Tuning an antibody Fv against a Marinomonas acetyltransferase

The surface this antibody covered on its target, a GCN5-related N-acetyltransferase from Marinomonas, took in the N-terminal strand, a partly hydrophobic helix face beside it, the start of another helix and an aspartate-rich loop. All structures and binding outcomes here were computed, not measured.

Target sequence: MTPILRTTELIDIDKITALNCMSNPFPWSDRLIKESILNRVSWVLESTSNDSDDGKVVAWLVASSICGQSELELVLVDKAERRKGYAESLLLVWKQWALEHQHDELQLEVRESNNGAIRLYKKMGFEEVGRRKNYYTNDSGKEAACLMSLFLK

Starting Fv: VH: QVQLVESGPEMRKPGESLKISCKTSGYSLTFDNVAWVRQLPGKGLQWMGIIYPLFREARYHPSVQGHVTMSTDSSLTTAYLQWSSLKASDTGIYYCARFRPSKTSTDPRFSWGQGTLVTVSS VL: DIQLTQSPDSLAVSLGERATINCKSSQSLLSSYTQKNYLAWYQHKSGQPPKLLFFWASTRASGVSDRFSGSGSGTDFTLTIDNLQAEDVALYYCQHIGYHYGNFGQGTKLEIK

A model of the two together, with the target as the first chain:
């Protein structure tokens, strides 16, 4: 079933919390999820069977916006719904929103070991602009963040 | 402001092809939808289907499945409704519309095109 | 697949009186999650696109006269037009406003008696 793409609404908090719990290796608190819905830009993909409201949120992207720059804060896709282009779809929505709202640059940070995400971001036009050593914690110690930007000009 | 502007009236013979258009503005068709609704002579409004350009997917009402094709242009500002072989029973008025329910009490973004008269006769 | 049945098929009402149009759904349109009824009402005049009157059964669309009201829940819905005016002569439709489908009732023709 084709998911419904829409701007996140506060009523989505329980379904986003479920997605976060099941599919985020570093889950956000319920408070942060609610705060993000209220104070940041975000979008959901919702899977419904027929026209029922008993579906689930299968993907969520949230970003901040300050002074013509927007930073990706989280992109989640349900583990069972991966490899369907949902993350890419949400990144396209974010890029279009940023263009419409006169942004100059999109920014993100990603674990250097996350080759899948880095490949997706490069496909979207992001370029590595730096690294921050020992930024993330992993099982074998610390790991660098890859800092990436997409220039909209 | 959301606007949907349809192509003008069409006259065709049975068996001919036809493609009518619905040009959208004031919203991003890429991340949204266009629905098609028709009114055949002496009949009420009939839902035909909806297209979701981002996922390259259209969902058709069974009464038109296999008979019409819904599509969009490469710039994703225009939606199309297309017949490869028209029937006389296709004569009617065809509306495009934005069909997107909100889950909360904010403005529901229902907007309609002006309608396209399609006449199919020998 | 949700089916909508309107009653009556046609209706004649004197100017200044009340017109009542009913819509019955084959399945409940009330979401237990949102507490909204996913039903819309339209007015359709010849030569014009349909005009949205109500969504979520009872929420008035912008620019719709206070003489119109929408009510009901679940499977039974009502459109009421008080103080009928000549400009209210039209076809009226209920519609299920689902995510992927928007089936219409068969329509009700309203005329001045």

HC and LC mean the binder's heavy and light chains, each numbered sequentially and not by an antibody scheme.

The first design swapped Y to F at HC position 52 and Y to I at LC position 38. HC Y52, in CDR-H2, had rested on target T2 and I4, while LC Y38, in CDR-L1, had no consistent contact. When introduced together, the swaps were predicted to impair binding severely. No reliable pose emerged, so I couldn't separate their effects.

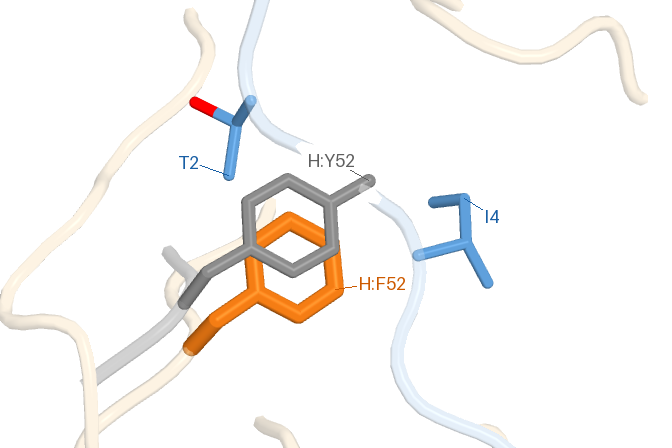
HC Y to F at 52, overlaid on the earlier pose by target T2 and I4, with the old side chain gray, the new one orange and target residues blue. Each close-up shows one of several predicted models, with close polar atoms joined by dashes; the discussion ignores those that don't recur across predictions.

Again from the start, the next design swapped Y to R at HC position 52 and T to K at HC position 104, a CDR-H3 residue with a backbone hydrogen bond to target E9. The predicted effect was strongly unfavorable. The binder's placement was uncertain, leaving no contacts to show which swap was responsible.

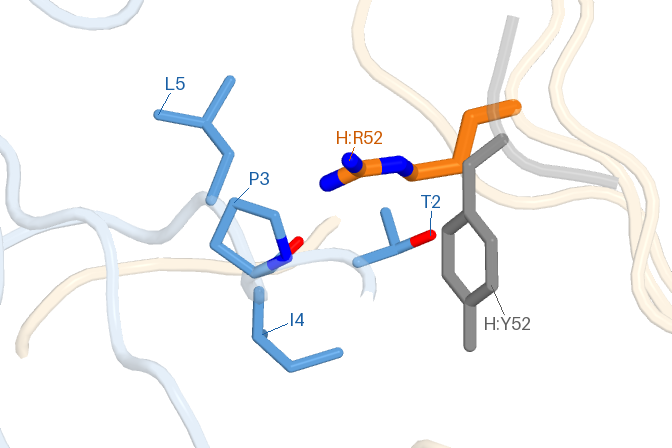
HC Y to R at 52, overlaid on the earlier pose by target T2, P3, I4 and L5.

Then came K to F at HC position 103. This CDR-H3 lysine had formed a salt bridge with target E46 and lain against R6 and I11, close to the like charges of R6 and K15. Here, modelled binding got much worse. There was no dependable pose, but I inferred that the salt bridge outweighed any repulsion.

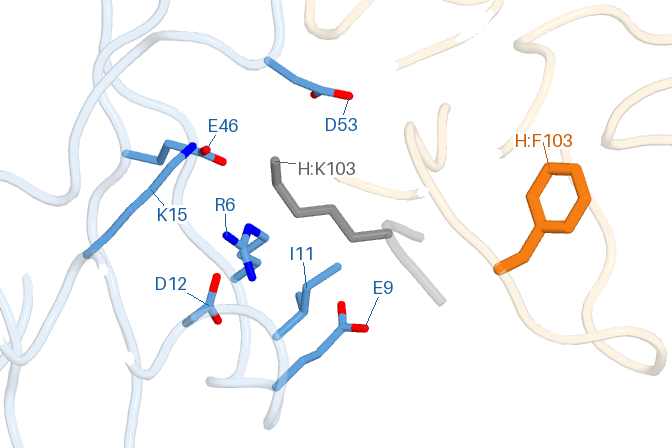
HC K to F at 103, overlaid on the earlier pose by target R6, I11, K15 and E46.

F to Y at HC position 55 added a hydroxyl to a CDR-H2 ring nestled among target T2, P3, Y86 and S89. As I read the prediction, it was a large loss. No trustworthy pose resulted; perhaps the niche had no room or partner for a hydroxyl.

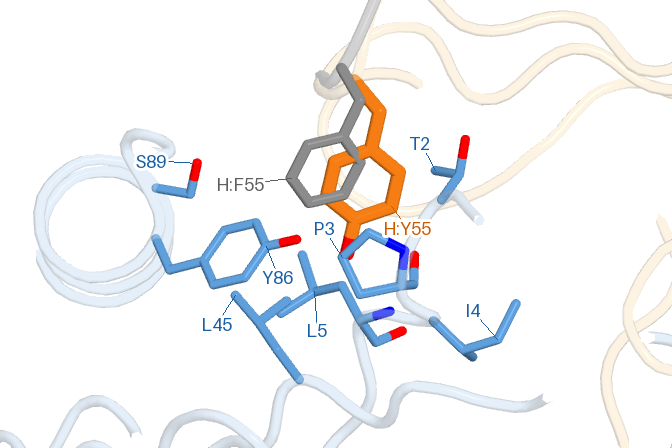
HC F to Y at 55, overlaid on the earlier pose by target T2, P3, Y86 and S89.

Y to D at LC position 99 replaced a CDR-L3 tyrosine that touched target I4, T48 and D51, with a backbone hydrogen bond to D51. In this binder, the swap impaired predicted binding. The pose was unresolved, though a carboxylate beside the acidic loop would plausibly be repelled.

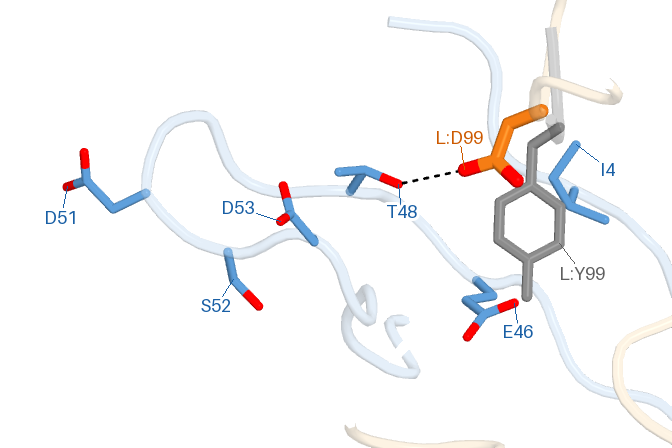
LC Y to D at 99, with target I4, T48, D51 and D53.

Still on the starting Fv, Y to T at LC position 101 shrank a CDR-L3 residue that leaned on target D51. The computed effect was strongly favorable, making this the best design so far and the new base. The threonine only grazed target N50 and D51, but HC T30, F31 and L54 gained contacts with target V93, W97 and L5, respectively. Removing the ring may have let the Fv settle differently.

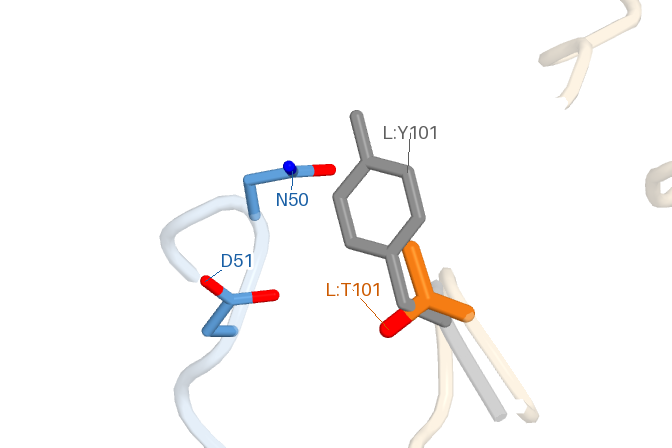
LC Y to T at 101, with target N50 and D51.

Y to F at LC position 33 altered a CDR-L1 tyrosine that lay against target I11, K15 and D54 and hydrogen bonded to the I11 backbone. With this swap, expected binding got much worse. The pose shifted, and phenylalanine stayed on target K15 and D54, with a backbone hydrogen bond to D54, but lost I11. The hydroxyl had probably served as an anchor.

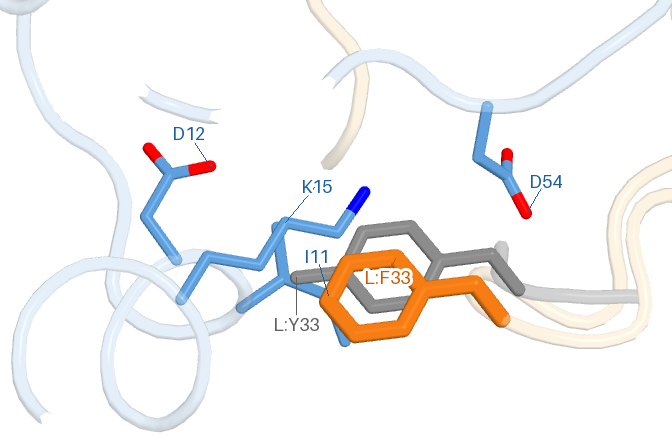
LC Y to F at 33, with target I11, D12, K15 and D54.

Another design combined F to N at HC position 31, in CDR-H1, with Y to F at HC position 52. The former had touched target V93, Q96 and W97, the latter target T2. To my eye, the prediction was a heavy loss. No clear pose came back. Every design altering HC Y52 had fared badly, although none tested it alone.

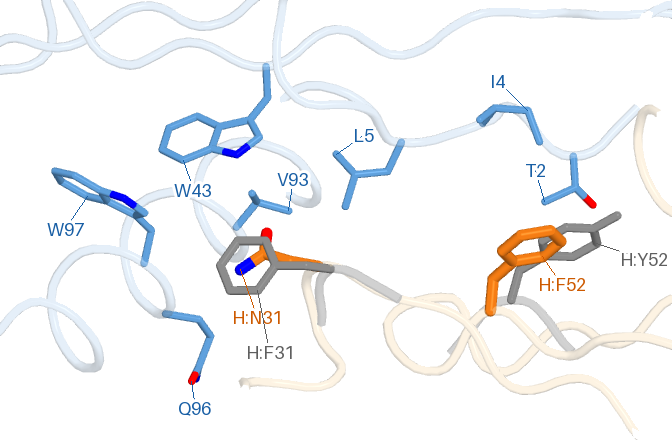
HC F to N at 31 and Y to F at 52, overlaid on the earlier pose by target T2, V93, Q96 and W97.

L to H at HC position 54 changed a CDR-H2 leucine seated on target L5, S89 and V93. Once introduced, it sharply impaired modelled binding. Histidine hydrogen bonded to target S89 but left L5 and V93, apparently a poor trade on a greasy patch.

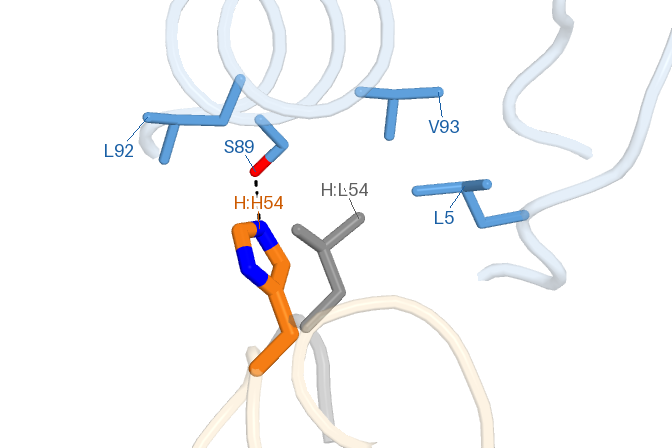
HC L to H at 54, with target L5, S89, L92 and V93.

Next was Y to S at LC position 99, whose ring by then rested on target I4. The prediction put its effect as very unfavorable. Serine touched target T48 instead, and the heavy chain lost several recently gained contacts. As with aspartate here, losing the ring's cover of I4 probably mattered.

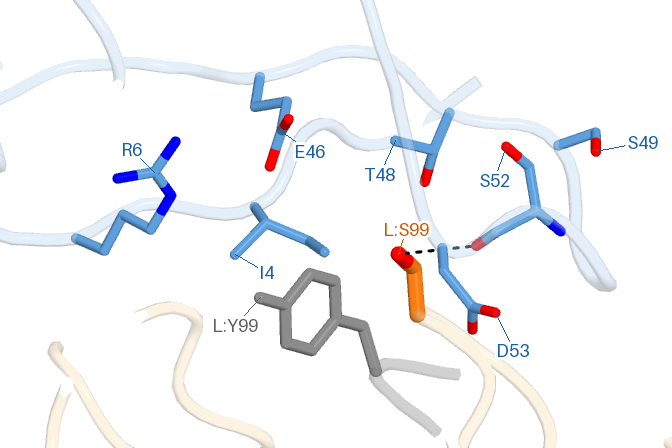
LC Y to S at 99, with target I4 and T48.

Y to D at LC position 38 was then paired with Y to Q at LC position 99, replacing rings on target D53 and I4, respectively. For this pair, predicted binding got far worse. Without a credible pose, charge repulsion from target D53 and lost packing on I4 both remained possible causes.

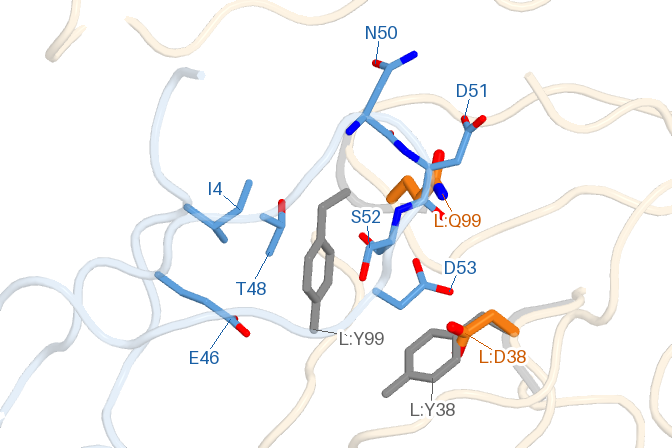
LC Y to Q at 99 and Y to D at 38, overlaid on the earlier pose by target I4, D51 and D53.

K to H at HC position 103 replaced a lysine that now formed salt bridges with target E46 and D54 and also contacted R6, E9, I11 and D53. I read the result as a predicted loss. Histidine stayed against target R6 and hydrogen bonded to E46, without the salt bridges. Like the phenylalanine result, this suggested a need for reach and positive charge.

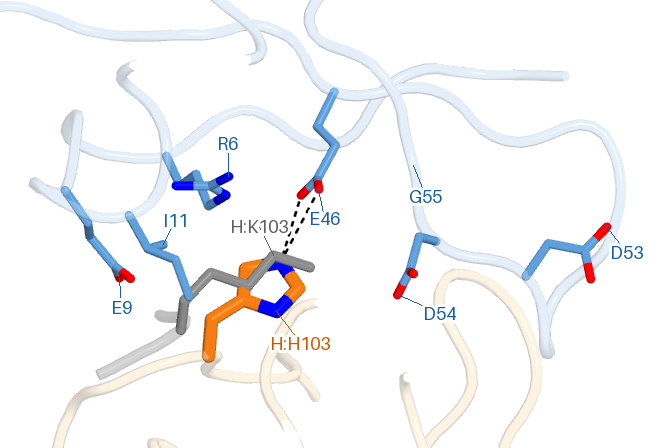
HC K to H at 103, with target R6, E46, D53 and D54.

The next design swapped F to P at HC position 31 and T to S at LC position 34, in CDR-L1. The phenylalanine had sat on target V93, Q96 and W97, the threonine on target I11. Introduced together, they improved predicted binding and joined LC T101 in the best design so far. Proline just brushed target L5, serine hydrogen bonded to target D53, and HC S28 reached target Q96. The new bond or a stiffer CDR-H1 might have helped, but neither swap was isolated.

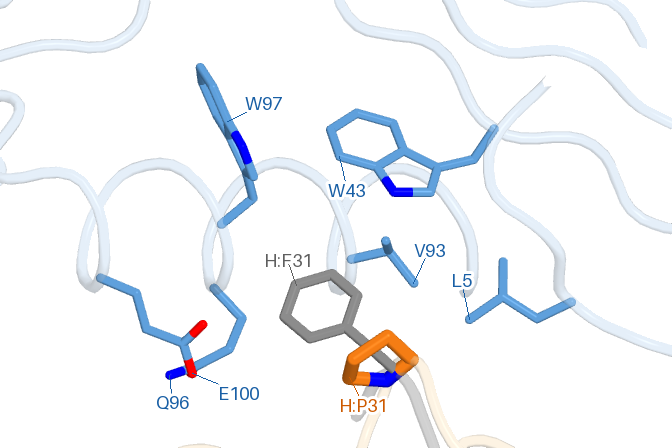
HC F to P at 31, with target L5, V93, Q96 and W97.

P to D at HC position 101 changed a CDR-H3 proline lying on target I4 and R6. Its computed effect was highly unfavorable. No convincing pose remained. Despite the nearby arginine, I suspected that proline's shape and nonpolar surface counted for more than a possible charge pair.

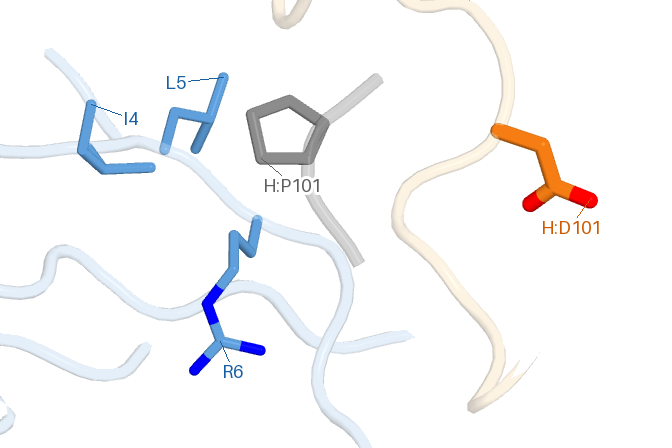
HC P to D at 101, overlaid on the earlier pose by target I4, L5 and R6.

H to S at LC position 100 removed a CDR-L3 histidine that touched target M1 and I4, hydrogen bonded to T48 and made a backbone hydrogen bond to D51. In this case, modelled binding got much worse. The Fv took a different pose, with serine bonding to target Q102 and D104, so the histidine had likely helped hold the original site.

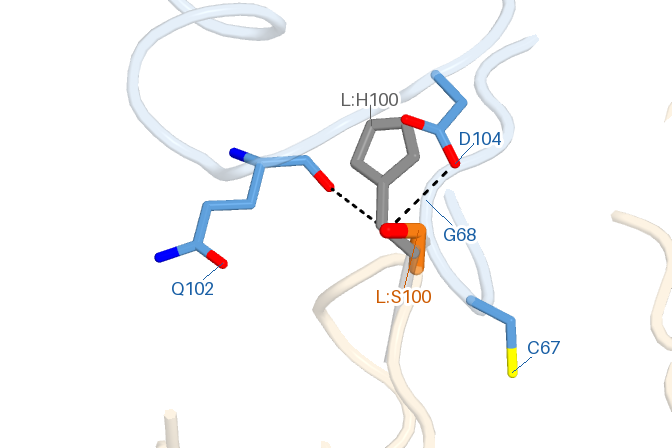
LC H to S at 100, with the old binder overlaid on the new pose by target Q102 and D104.

T to L at HC position 30 enlarged a CDR-H1 residue touching target V93. The way I saw it, this was a predicted gain, and it became the best design so far. Leucine spread across target L92, V93 and Q96, presumably burying more of the helix face. Elsewhere, HC K103 gained a salt bridge and LC S31 a hydrogen bond to target D54, while a few other contacts lapsed.

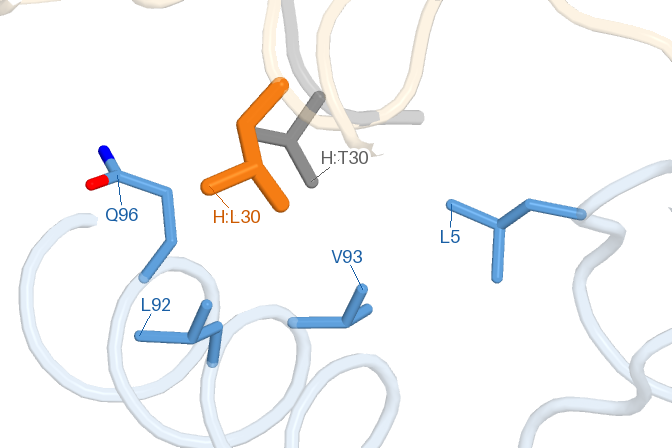
HC T to L at 30, with target L5, L92, V93 and Q96.

S to G at HC position 28 removed a CDR-H1 side chain resting on target Q96. When introduced, it had essentially no effect on predicted binding, and serine stayed. Glycine made no lasting contact, but HC Y27 picked up target L99 and E100, which may have compensated.

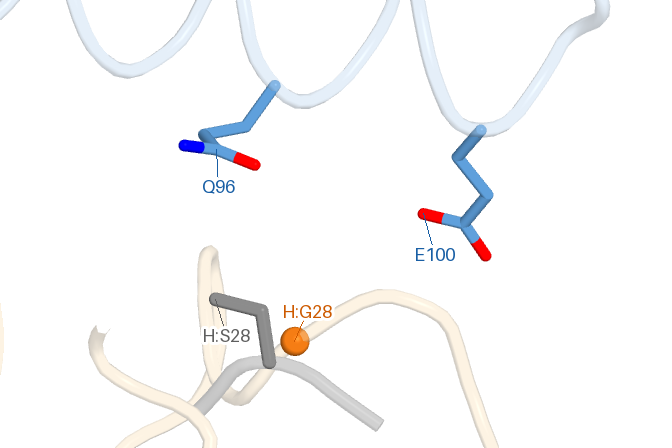
HC S to G at 28, with target Q96 and E100.

The best design overall carried Y to T at LC position 101, T to S at LC position 34, F to P at HC position 31 and T to L at HC position 30. It was predicted to bind far better than the start, with a confidently modelled interface.

Final Fv: VH: QVQLVESGPEMRKPGESLKISCKTSGYSLLPDNVAWVRQLPGKGLQWMGIIYPLFREARYHPSVQGHVTMSTDSSLTTAYLQWSSLKASDTGIYYCARFRPSKTSTDPRFSWGQGTLVTVSS VL: DIQLTQSPDSLAVSLGERATINCKSSQSLLSSYSQKNYLAWYQHKSGQPPKLLFFWASTRASGVSDRFSGSGSGTDFTLTIDNLQAEDVALYYCQHIGYHTGNFGQGTKLEIK

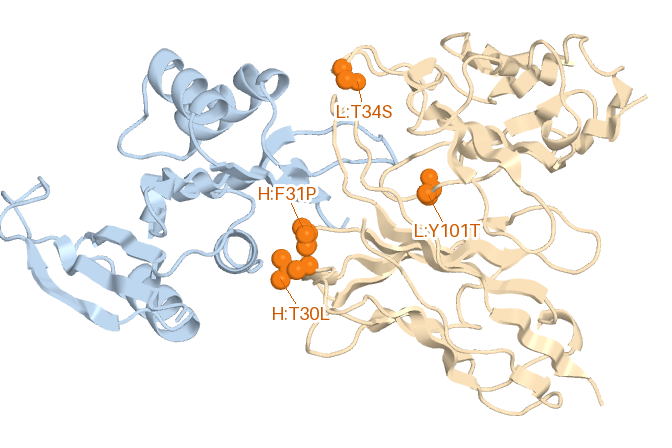
The final complex, with the target pale blue, the binder pale orange and side chains that differ from the start as orange spheres.

For this target, the predictions favored nonpolar side chains over the helix face and N-terminal stretch: leucines at HC 30 and 54, phenylalanine at HC 55 and proline at HC 101. They favored rings at LC 99 and 100 against target I4, a tyrosine at LC 33 bonding to the target backbone, and a lysine at HC 103 reaching target E46 and D54. Threonine beat tyrosine at LC 101, HC 28 tolerated glycine, and HC P31 with LC S34 was supported only as a pair.

They disfavored polar groups at HC 54 and 55, acids facing the aspartate-rich loop, and trimming LC 33, 99 or 100. Keeping the tyrosines at HC 52 and LC 38 also looked prudent, though that evidence came only from paired swaps.